The target is a TolC family protein from a Verrucomicrobiota bacterium, and the sequence used may be just one domain of it.

Target sequence: MTEQKMRDEISRQVVEAFTRFQSLNEQIDAAARALDAAEEGLRLAQTRKDFAVGIVLETIQAEQDLTRTRLDYFKVIVEFNKAQYALSKATGKL

Starting binder, a nanobody: QVQLQESGGGSVQAGGSLKLSCAASGRTSSLLSMGWFRQAPGQDREFVATIEWDGSTDYADSVKGRFTISRDNAKNTGYLQMNSLKPEDTAVYYCAASRAWPVGSPIFWPYWGQGTQVTVSS

This is the structural model for those sequences.
Amino acid sequence: MTEQKMRDEISRQVVEAFTRFQSLNEQIDAAARALDAAEEGLRLAQTRKDFAVGIVLETIQAEQDLTRTRLDYFKVIVEFNKAQYALSKATGKL
Amino acid sequence: QVQLQESGGGSVQAGGSLKLSCAASGRTSSLLSMGWFRQAPGQDREFVATIEWDGSTDYADSVKGRFTISRDNAKNTGYLQMNSLKPEDTAVYYCAASRAWPVGSPIFWPYWGQGTQVTVSS
């Protein structure tokens, strides 16, 4: 009974880890898409300014958006690394 | 979405060499890590090598000094140069990629190729 409960808990932990890393990798992919869009947004704002059809404020806002999305991307990477480390400590492997 | 396609597998005699390639396509921005894993029949998929965007590498002990991982970031392509091949290296070799820094367990890697067979005969 106690040994069976331990086996059931280990199986649940493996399934939970798999699901967690699937979710984290989806979040990382979403953050990467946002970063790509922000990089393109800055490129476009700079092009518009160079051809005198945009204003400096557009470029500043695009730079701020890029900075925010870089920080968001970094945060998700840190969460991934924390989860990876926590799983390694829990299993004694990885 | 990221798609990975391996190439360069085949049959060689022991002591021979092969070079595997892994071409990434789709949304390939921020592929920070590329790696190679292998799976022999009846065995779990095992870590072979990783290379990071900055060129940092790591290798399984069983392949150190014989295998060299590399990548061309401009082409979104990774490579595994395999020298001094042994029959124990016979496996399906899988390319993997990640937008993070996964370690050597397959559970951490989201993107995988379909695999390429490497057969090393005595």

The site is mostly helical. It combines a charged stretch (D29, R33, D36, E39), nonpolar surfaces (A17, F18, F21, I28, Y73, I77, F80, L87), the amides N25 and Q84, and the loop residues K93 and L94. The nanobody meets the charged stretch partly through CDR1 (positions 27 to 30 here) and covers most of the rest with CDR3 (98 to 111). Numbering is sequential along each chain and follows no antibody scheme.

All structures are computed, and every verdict on binding is a prediction from a modelled interface, never a measurement. Each round makes substitutions in the current lead, initially the starting nanobody.

Round 1 makes S29P and Y111N. Versus the current lead, this variant is predicted to be the weaker binder. The binder's S29 and Y111 hydrogen-bond to the target's D36 and D29, respectively, and neither replacement keeps its contact. Proline lacks a donor, and asparagine is probably too short.

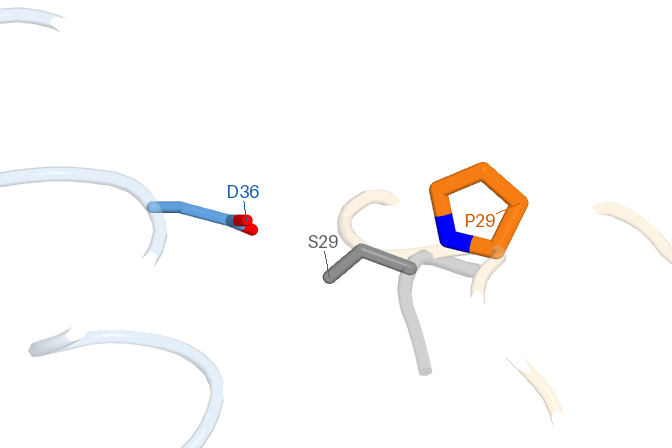
S29P beside the target's D36, with the old side chain in gray, the new one in orange and target residues in blue. These views use one predicted model apiece and draw its polar contacts as dashes; the description keeps to bonds found in a majority of the models.

Round 2 makes V103R and S105L. All told, the variant is predicted to bind more strongly, and it becomes the current lead. Arginine preserves valine's contact and backbone hydrogen bond with the target's Q84. Leucine settles against the target's L94, which serine only grazes. That nonpolar contact is a plausible source of the gain, although the substitutions are not tested apart.

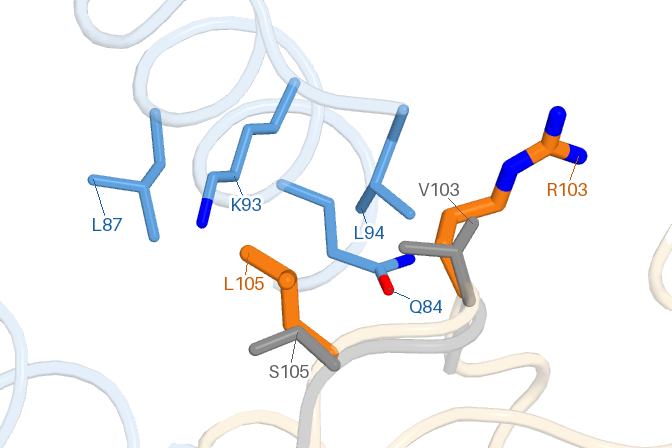
V103R and S105L with the target's Q84, L87, K93 and L94.

Round 3 makes R103P and L105D. The predicted outcome for target engagement is a large loss. No reliable bound structure emerges, so explanations are conjectural. Proline constrains the backbone that bonds to the target's Q84, while aspartate would bring a charge against its nonpolar L94.

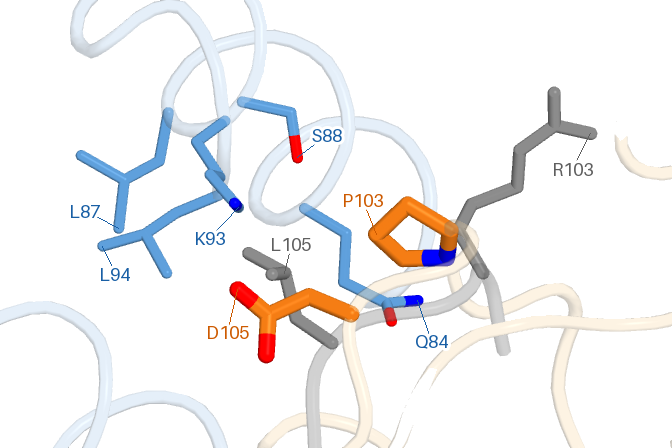
R103P and L105D with the target's Q84, L87, S88, K93 and L94.

Round 4 makes A100L and I107F. Against the current lead, the pair is expected to lose heavily on binding. The lead's A100 rests on the target's F80, and its I107 on A17 and F18. The enlarged variant cannot be placed with confidence, perhaps because one of these spots lacks room.

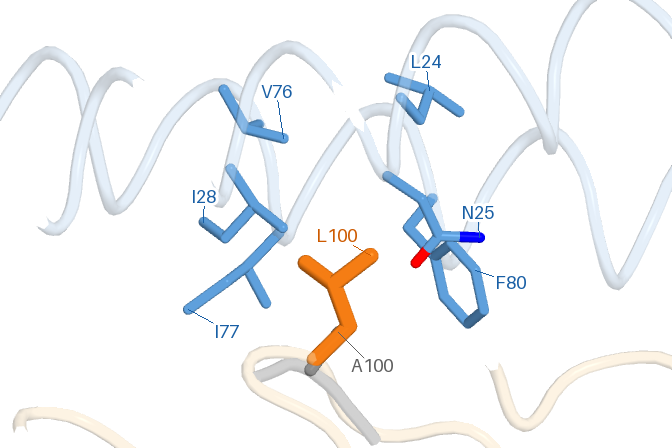
A100L with the target's L24, N25, I28, V76, I77 and F80.

Round 5 makes S98T and G104M. Versus the current lead, this is predicted to be a much weaker binder. The lead's S98 only brushes the target's N25, and its G104 has no lasting contact. Contacts do not explain the result, and the variant's placement is uncertain.

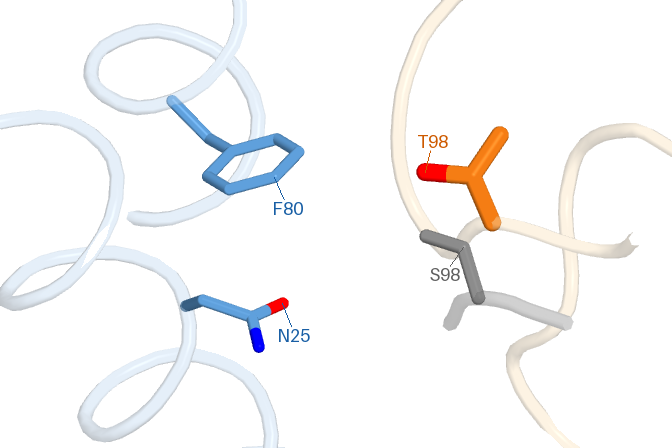
S98T with the target's N25 and F80.

Round 6 makes R103V and I107L. All told, the variant is predicted to bind more weakly. The restored valine keeps the bond to the target's Q84 and also reaches L94. Leucine shifts from the target's A17 and F18 to F21 and L87. Giving up isoleucine's footing may be costly, but so may removing arginine.

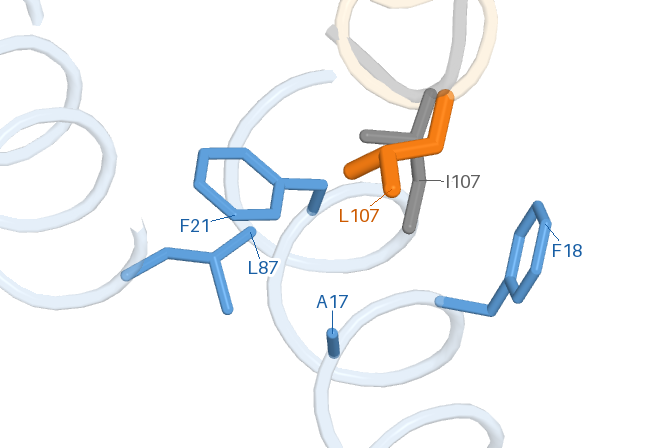
I107L with the target's A17, F18, F21 and L87.

Round 7 makes S29D and R99N. The computed outcome for engagement is a loss. The new aspartate sits near the target's D36, turning a hydrogen bond into likely repulsion. The lead's R99 lies along the target's I28 and A32 and forms a salt bridge with its D29. Asparagine keeps the backbone bond to the target's Y73 but offers that aspartate only a hydrogen bond.

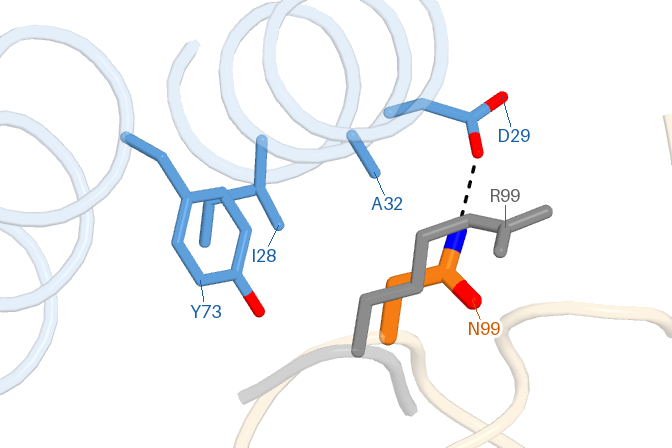
R99N with the target's I28, D29, A32 and Y73.

Round 8 makes R99L and R103Y. Against the current lead, the pair is expected to lose by a wide margin. Leucine still meets the target's I28 and Y73 but cannot form the salt bridge. Tyrosine retains the target's Q84 and adds L94, while the binder's F108 loses its backbone bond to the target's N25. The added nonpolar contact apparently cannot repay the polar losses.

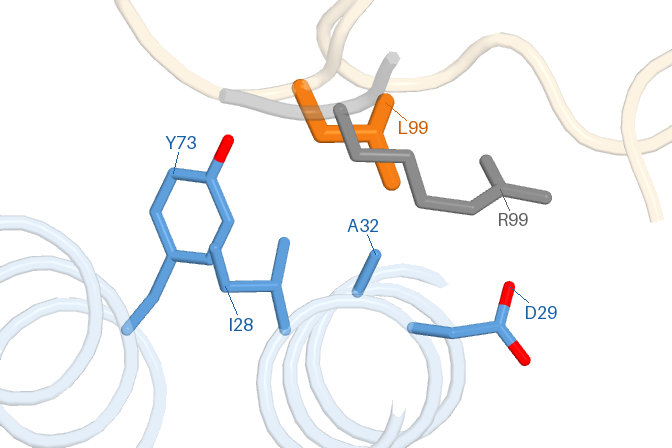
R99L with the target's I28, D29, A32 and Y73.

Round 9 makes G104M and F108T. This variant is predicted to bind about as well as the current lead, which stays in place. Threonine gives up the target's Q84 and L87 but keeps F21 and the backbone bond to N25. The binder's L105 now reaches L87, perhaps compensating, and methionine skims the target's L94. Since G104M is tolerated here, suspicion for round 5 falls on S98T.

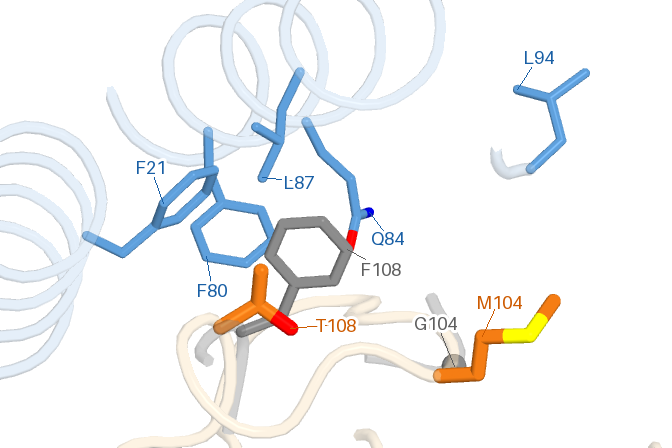
F108T and G104M with the target's F21, F80, Q84, L87 and L94.

Round 10 makes S98L and R99E. All told, the variant is predicted to bind far more weakly. The nanobody adopts a different pose, with leucine against the target's I77 and N81 and glutamate left without a partner. Repulsion from the target's D29 plausibly disfavors the original arrangement.

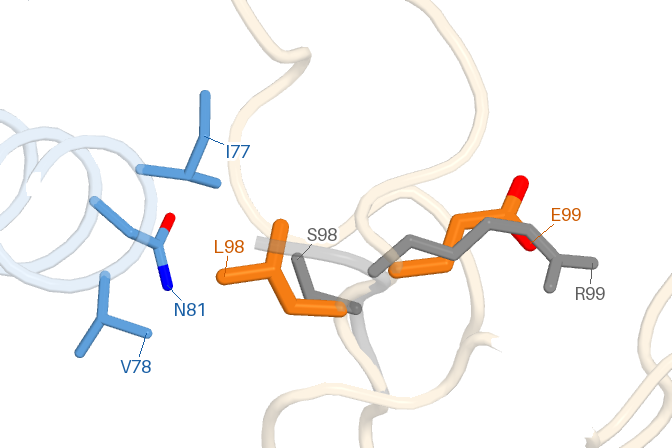
R99E and S98L with the target's I77, V78 and N81, the old binder laid onto the new pose.

Round 11 makes R27Q and W101Q. The predicted outcome for engagement is a loss. At 27, glutamine stays against the target's R33 but forfeits arginine's salt bridge to D36. At 101, the backbone bond to the target's Q84 survives, but tryptophan's cover of I77 disappears. Either could account for the decline.

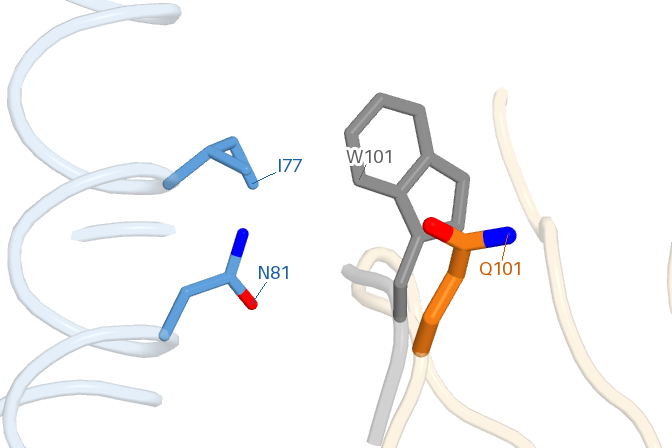
W101Q with the target's I77 and N81.

Round 12 makes R27Y and S29Y. Against the current lead, the pair is expected to lose badly. Neither tyrosine engages the target, so both links to its D36 vanish, as does the bond from the binder's F108 to the target's N25. Two bulky rings seem poorly suited to this charged surface.

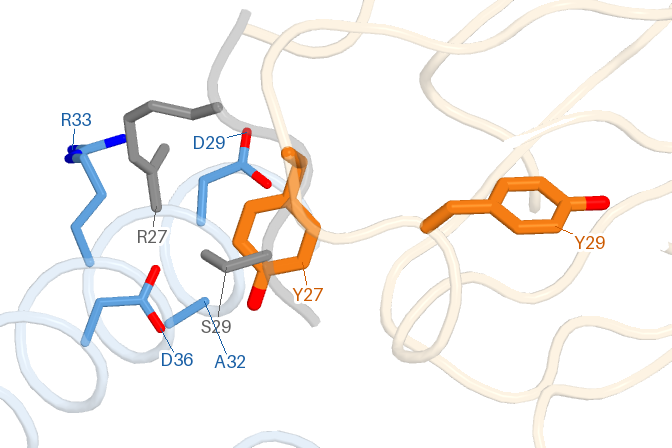
R27Y and S29Y with the target's D29, A32, R33 and D36.

Round 13 makes R27E and A100H. Versus the current lead, this is predicted to be a far weaker binder. The model finds no dependable placement. Glutamate could repel the target's D36, and histidine could crowd its F80, echoing the enlargement of A100 in round 4.

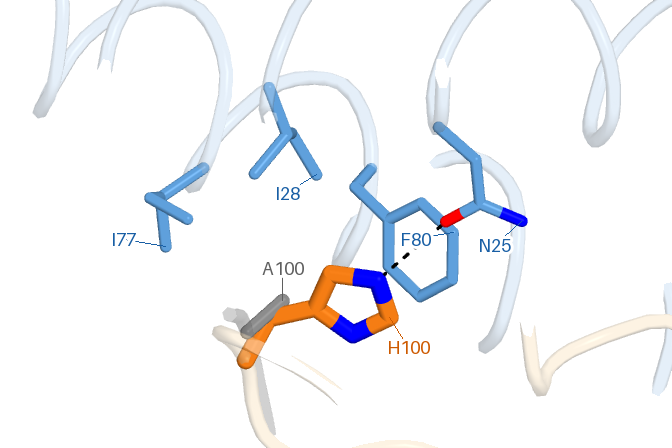
A100H with the target's N25, I28, I77 and F80.

Round 14 makes R99Y and P110S. All told, the variant is predicted to bind much more weakly. The bound geometry is again unresolved. Tyrosine removes the charge facing the target's D29, and serine replaces a proline that lies against the target's N25 and may stiffen CDR3.

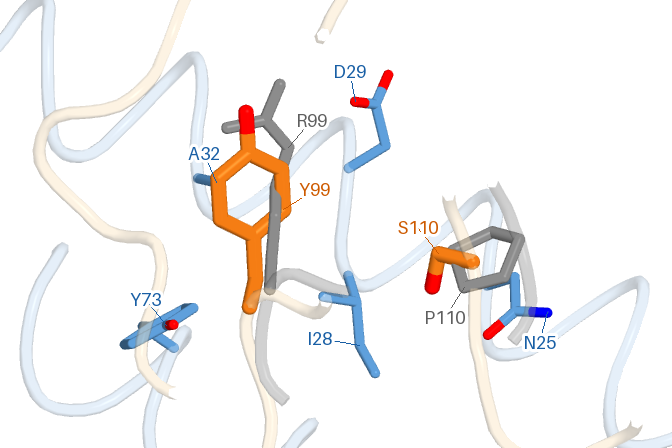
R99Y and P110S with the target's N25, I28, D29, A32 and Y73.

Round 15 makes S29A and R99Y. The computed outcome for engagement is a loss. Tyrosine fits along the target's I28, D29 and A32 without a salt bridge, and alanine cannot hydrogen-bond to its D36. Because tyrosine is accommodated here, P110S may have deepened the decline in round 14.

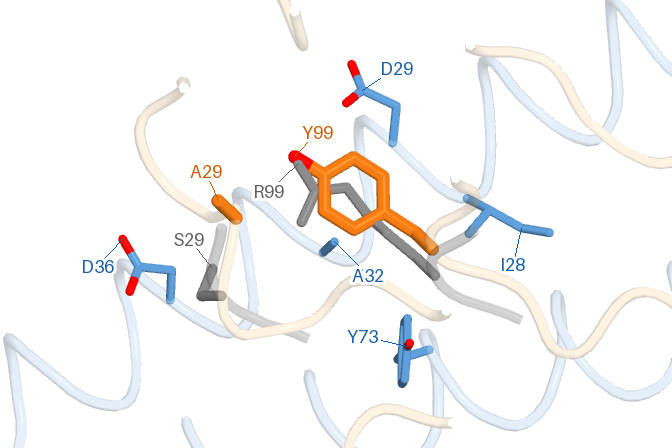
R99Y and S29A with the target's I28, D29, A32, D36 and Y73.

Round 16 makes I107M and P110I. Against the current lead, the pair is expected to lose on binding. Methionine still meets the target's A17 and F18, and isoleucine its N25. However, the binder's F108 loses its backbone bond to N25, suggesting a subtle change in loop shape.

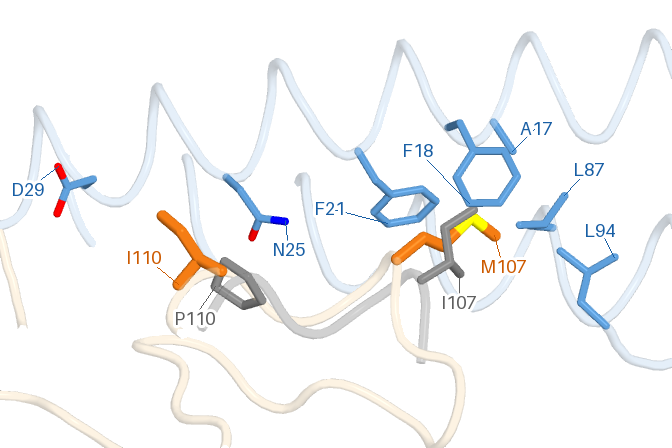
I107M and P110I with the target's A17, F18, F21, N25, D29, L87 and L94.

Round 17 makes S98Y and F108Y. Versus the current lead, this is predicted to be a much weaker binder. No trustworthy complex is obtained. A ring at 98 may not fit beside the target's N25, and the added hydroxyl at 108 may sit poorly near its F21 and L87.

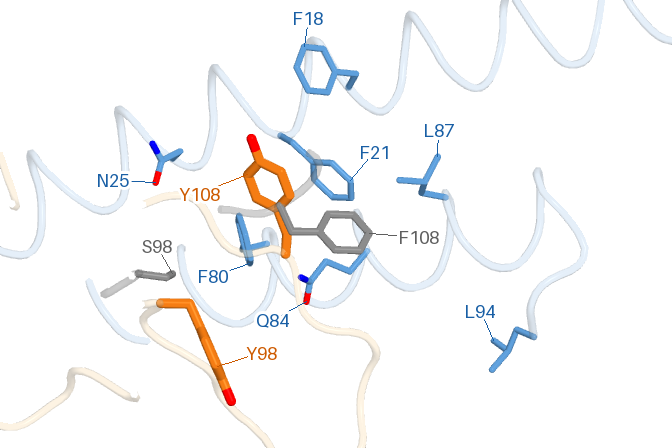
F108Y and S98Y with the target's F18, F21, N25, F80, Q84, L87 and L94.

Round 18 makes R27G and L105N. All told, the variant is predicted to bind more weakly. Glycine abandons the target's R33 and D36, and asparagine makes only glancing contact with its L94. This fits a role for leucine in round 2 without proving it.

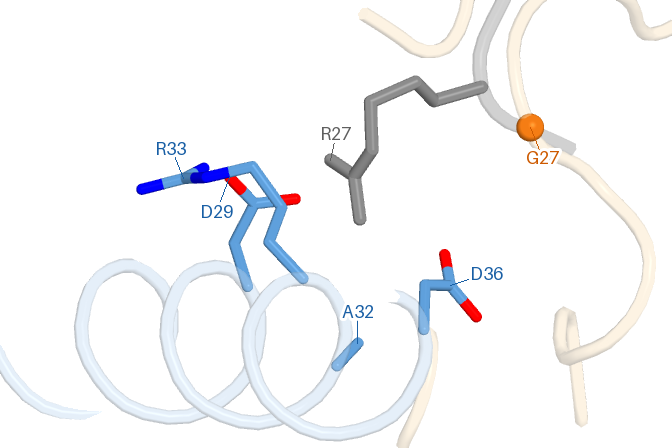
R27G with the target's D29, A32, R33 and D36.

Round 19 makes S30R and R99K. The predicted outcome for engagement is an improvement, and the variant becomes the current lead. Where serine only skirts the target's Y73, arginine lies across A32 and L35 and forms salt bridges with D36 and E39. Lysine relinquishes the target's I28 and A32 but preserves the links to D29 and Y73. The binder's R27 loses its own bridge to D36, while its I107 gains the target's F21. The new double salt bridge probably drives the gain, though it is not tested alone.

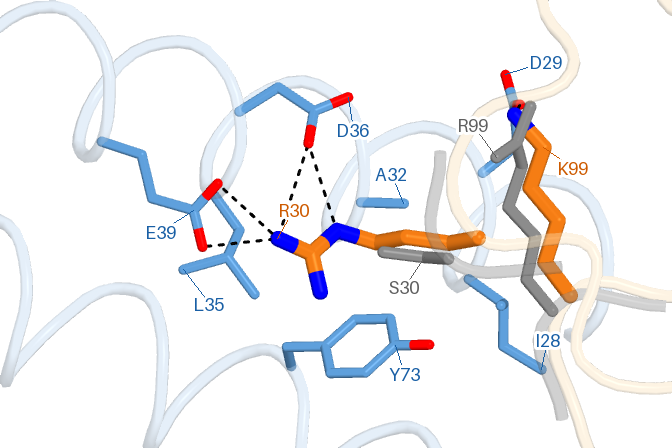
R99K and S30R with the target's I28, D29, A32, L35, D36, E39 and Y73.

This design is the best overall, carrying S30R, R99K, V103R and S105L. It is predicted to bind far better than the start, with moderate confidence in the modelled interface.

Final sequence: QVQLQESGGGSVQAGGSLKLSCAASGRTSRLLSMGWFRQAPGQDREFVATIEWDGSTDYADSVKGRFTISRDNAKNTGYLQMNSLKPEDTAVYYCAASKAWPRGLPIFWPYWGQGTQVTVSS

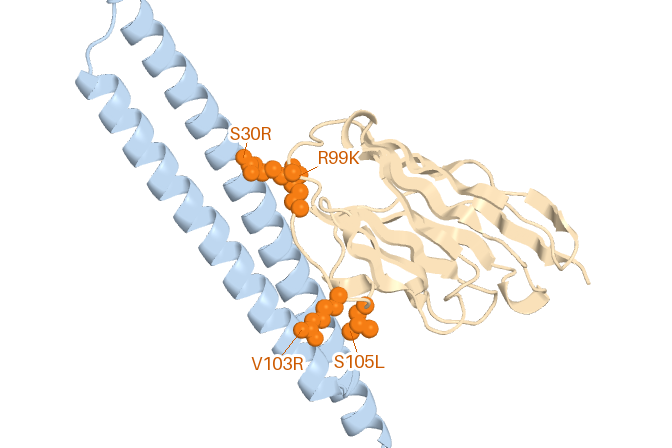
The final complex, with the target in pale blue, the binder in pale orange and side chains that differ from the start as orange spheres.

The predictions favor a binder that answers the target's acidic residues with positive charge: lysine or arginine at 99 for D29, and arginine at 30 for D36 and E39. They also favor keeping the binder's hydrogen-bond donors S29 and Y111. Its R27 is less settled, since it ends up near the like charge of the target's R33, yet every variant replacing it fares worse.

Along CDR3, they favor a small residue at 100 against the target's F80, tryptophan at 101 over I77, isoleucine at 107 by A17 and F18, and proline at 110 beside N25. The pairing of R103 with L105 near the target's Q84 and L94 is also preferred. Backbone bonds from binder positions 99, 101, 103 and 108 to the target's Y73, Q84 and N25 appear worth protecting, while the ring at 108 can be replaced in at least one context.

They disfavor acidic side chains at 27, 29 or 99, added bulk at 98 or 100, proline at 103 and polar residues at 105. Because every substitution is tested with a partner, these preferences remain inferences, best supported where several rounds agree.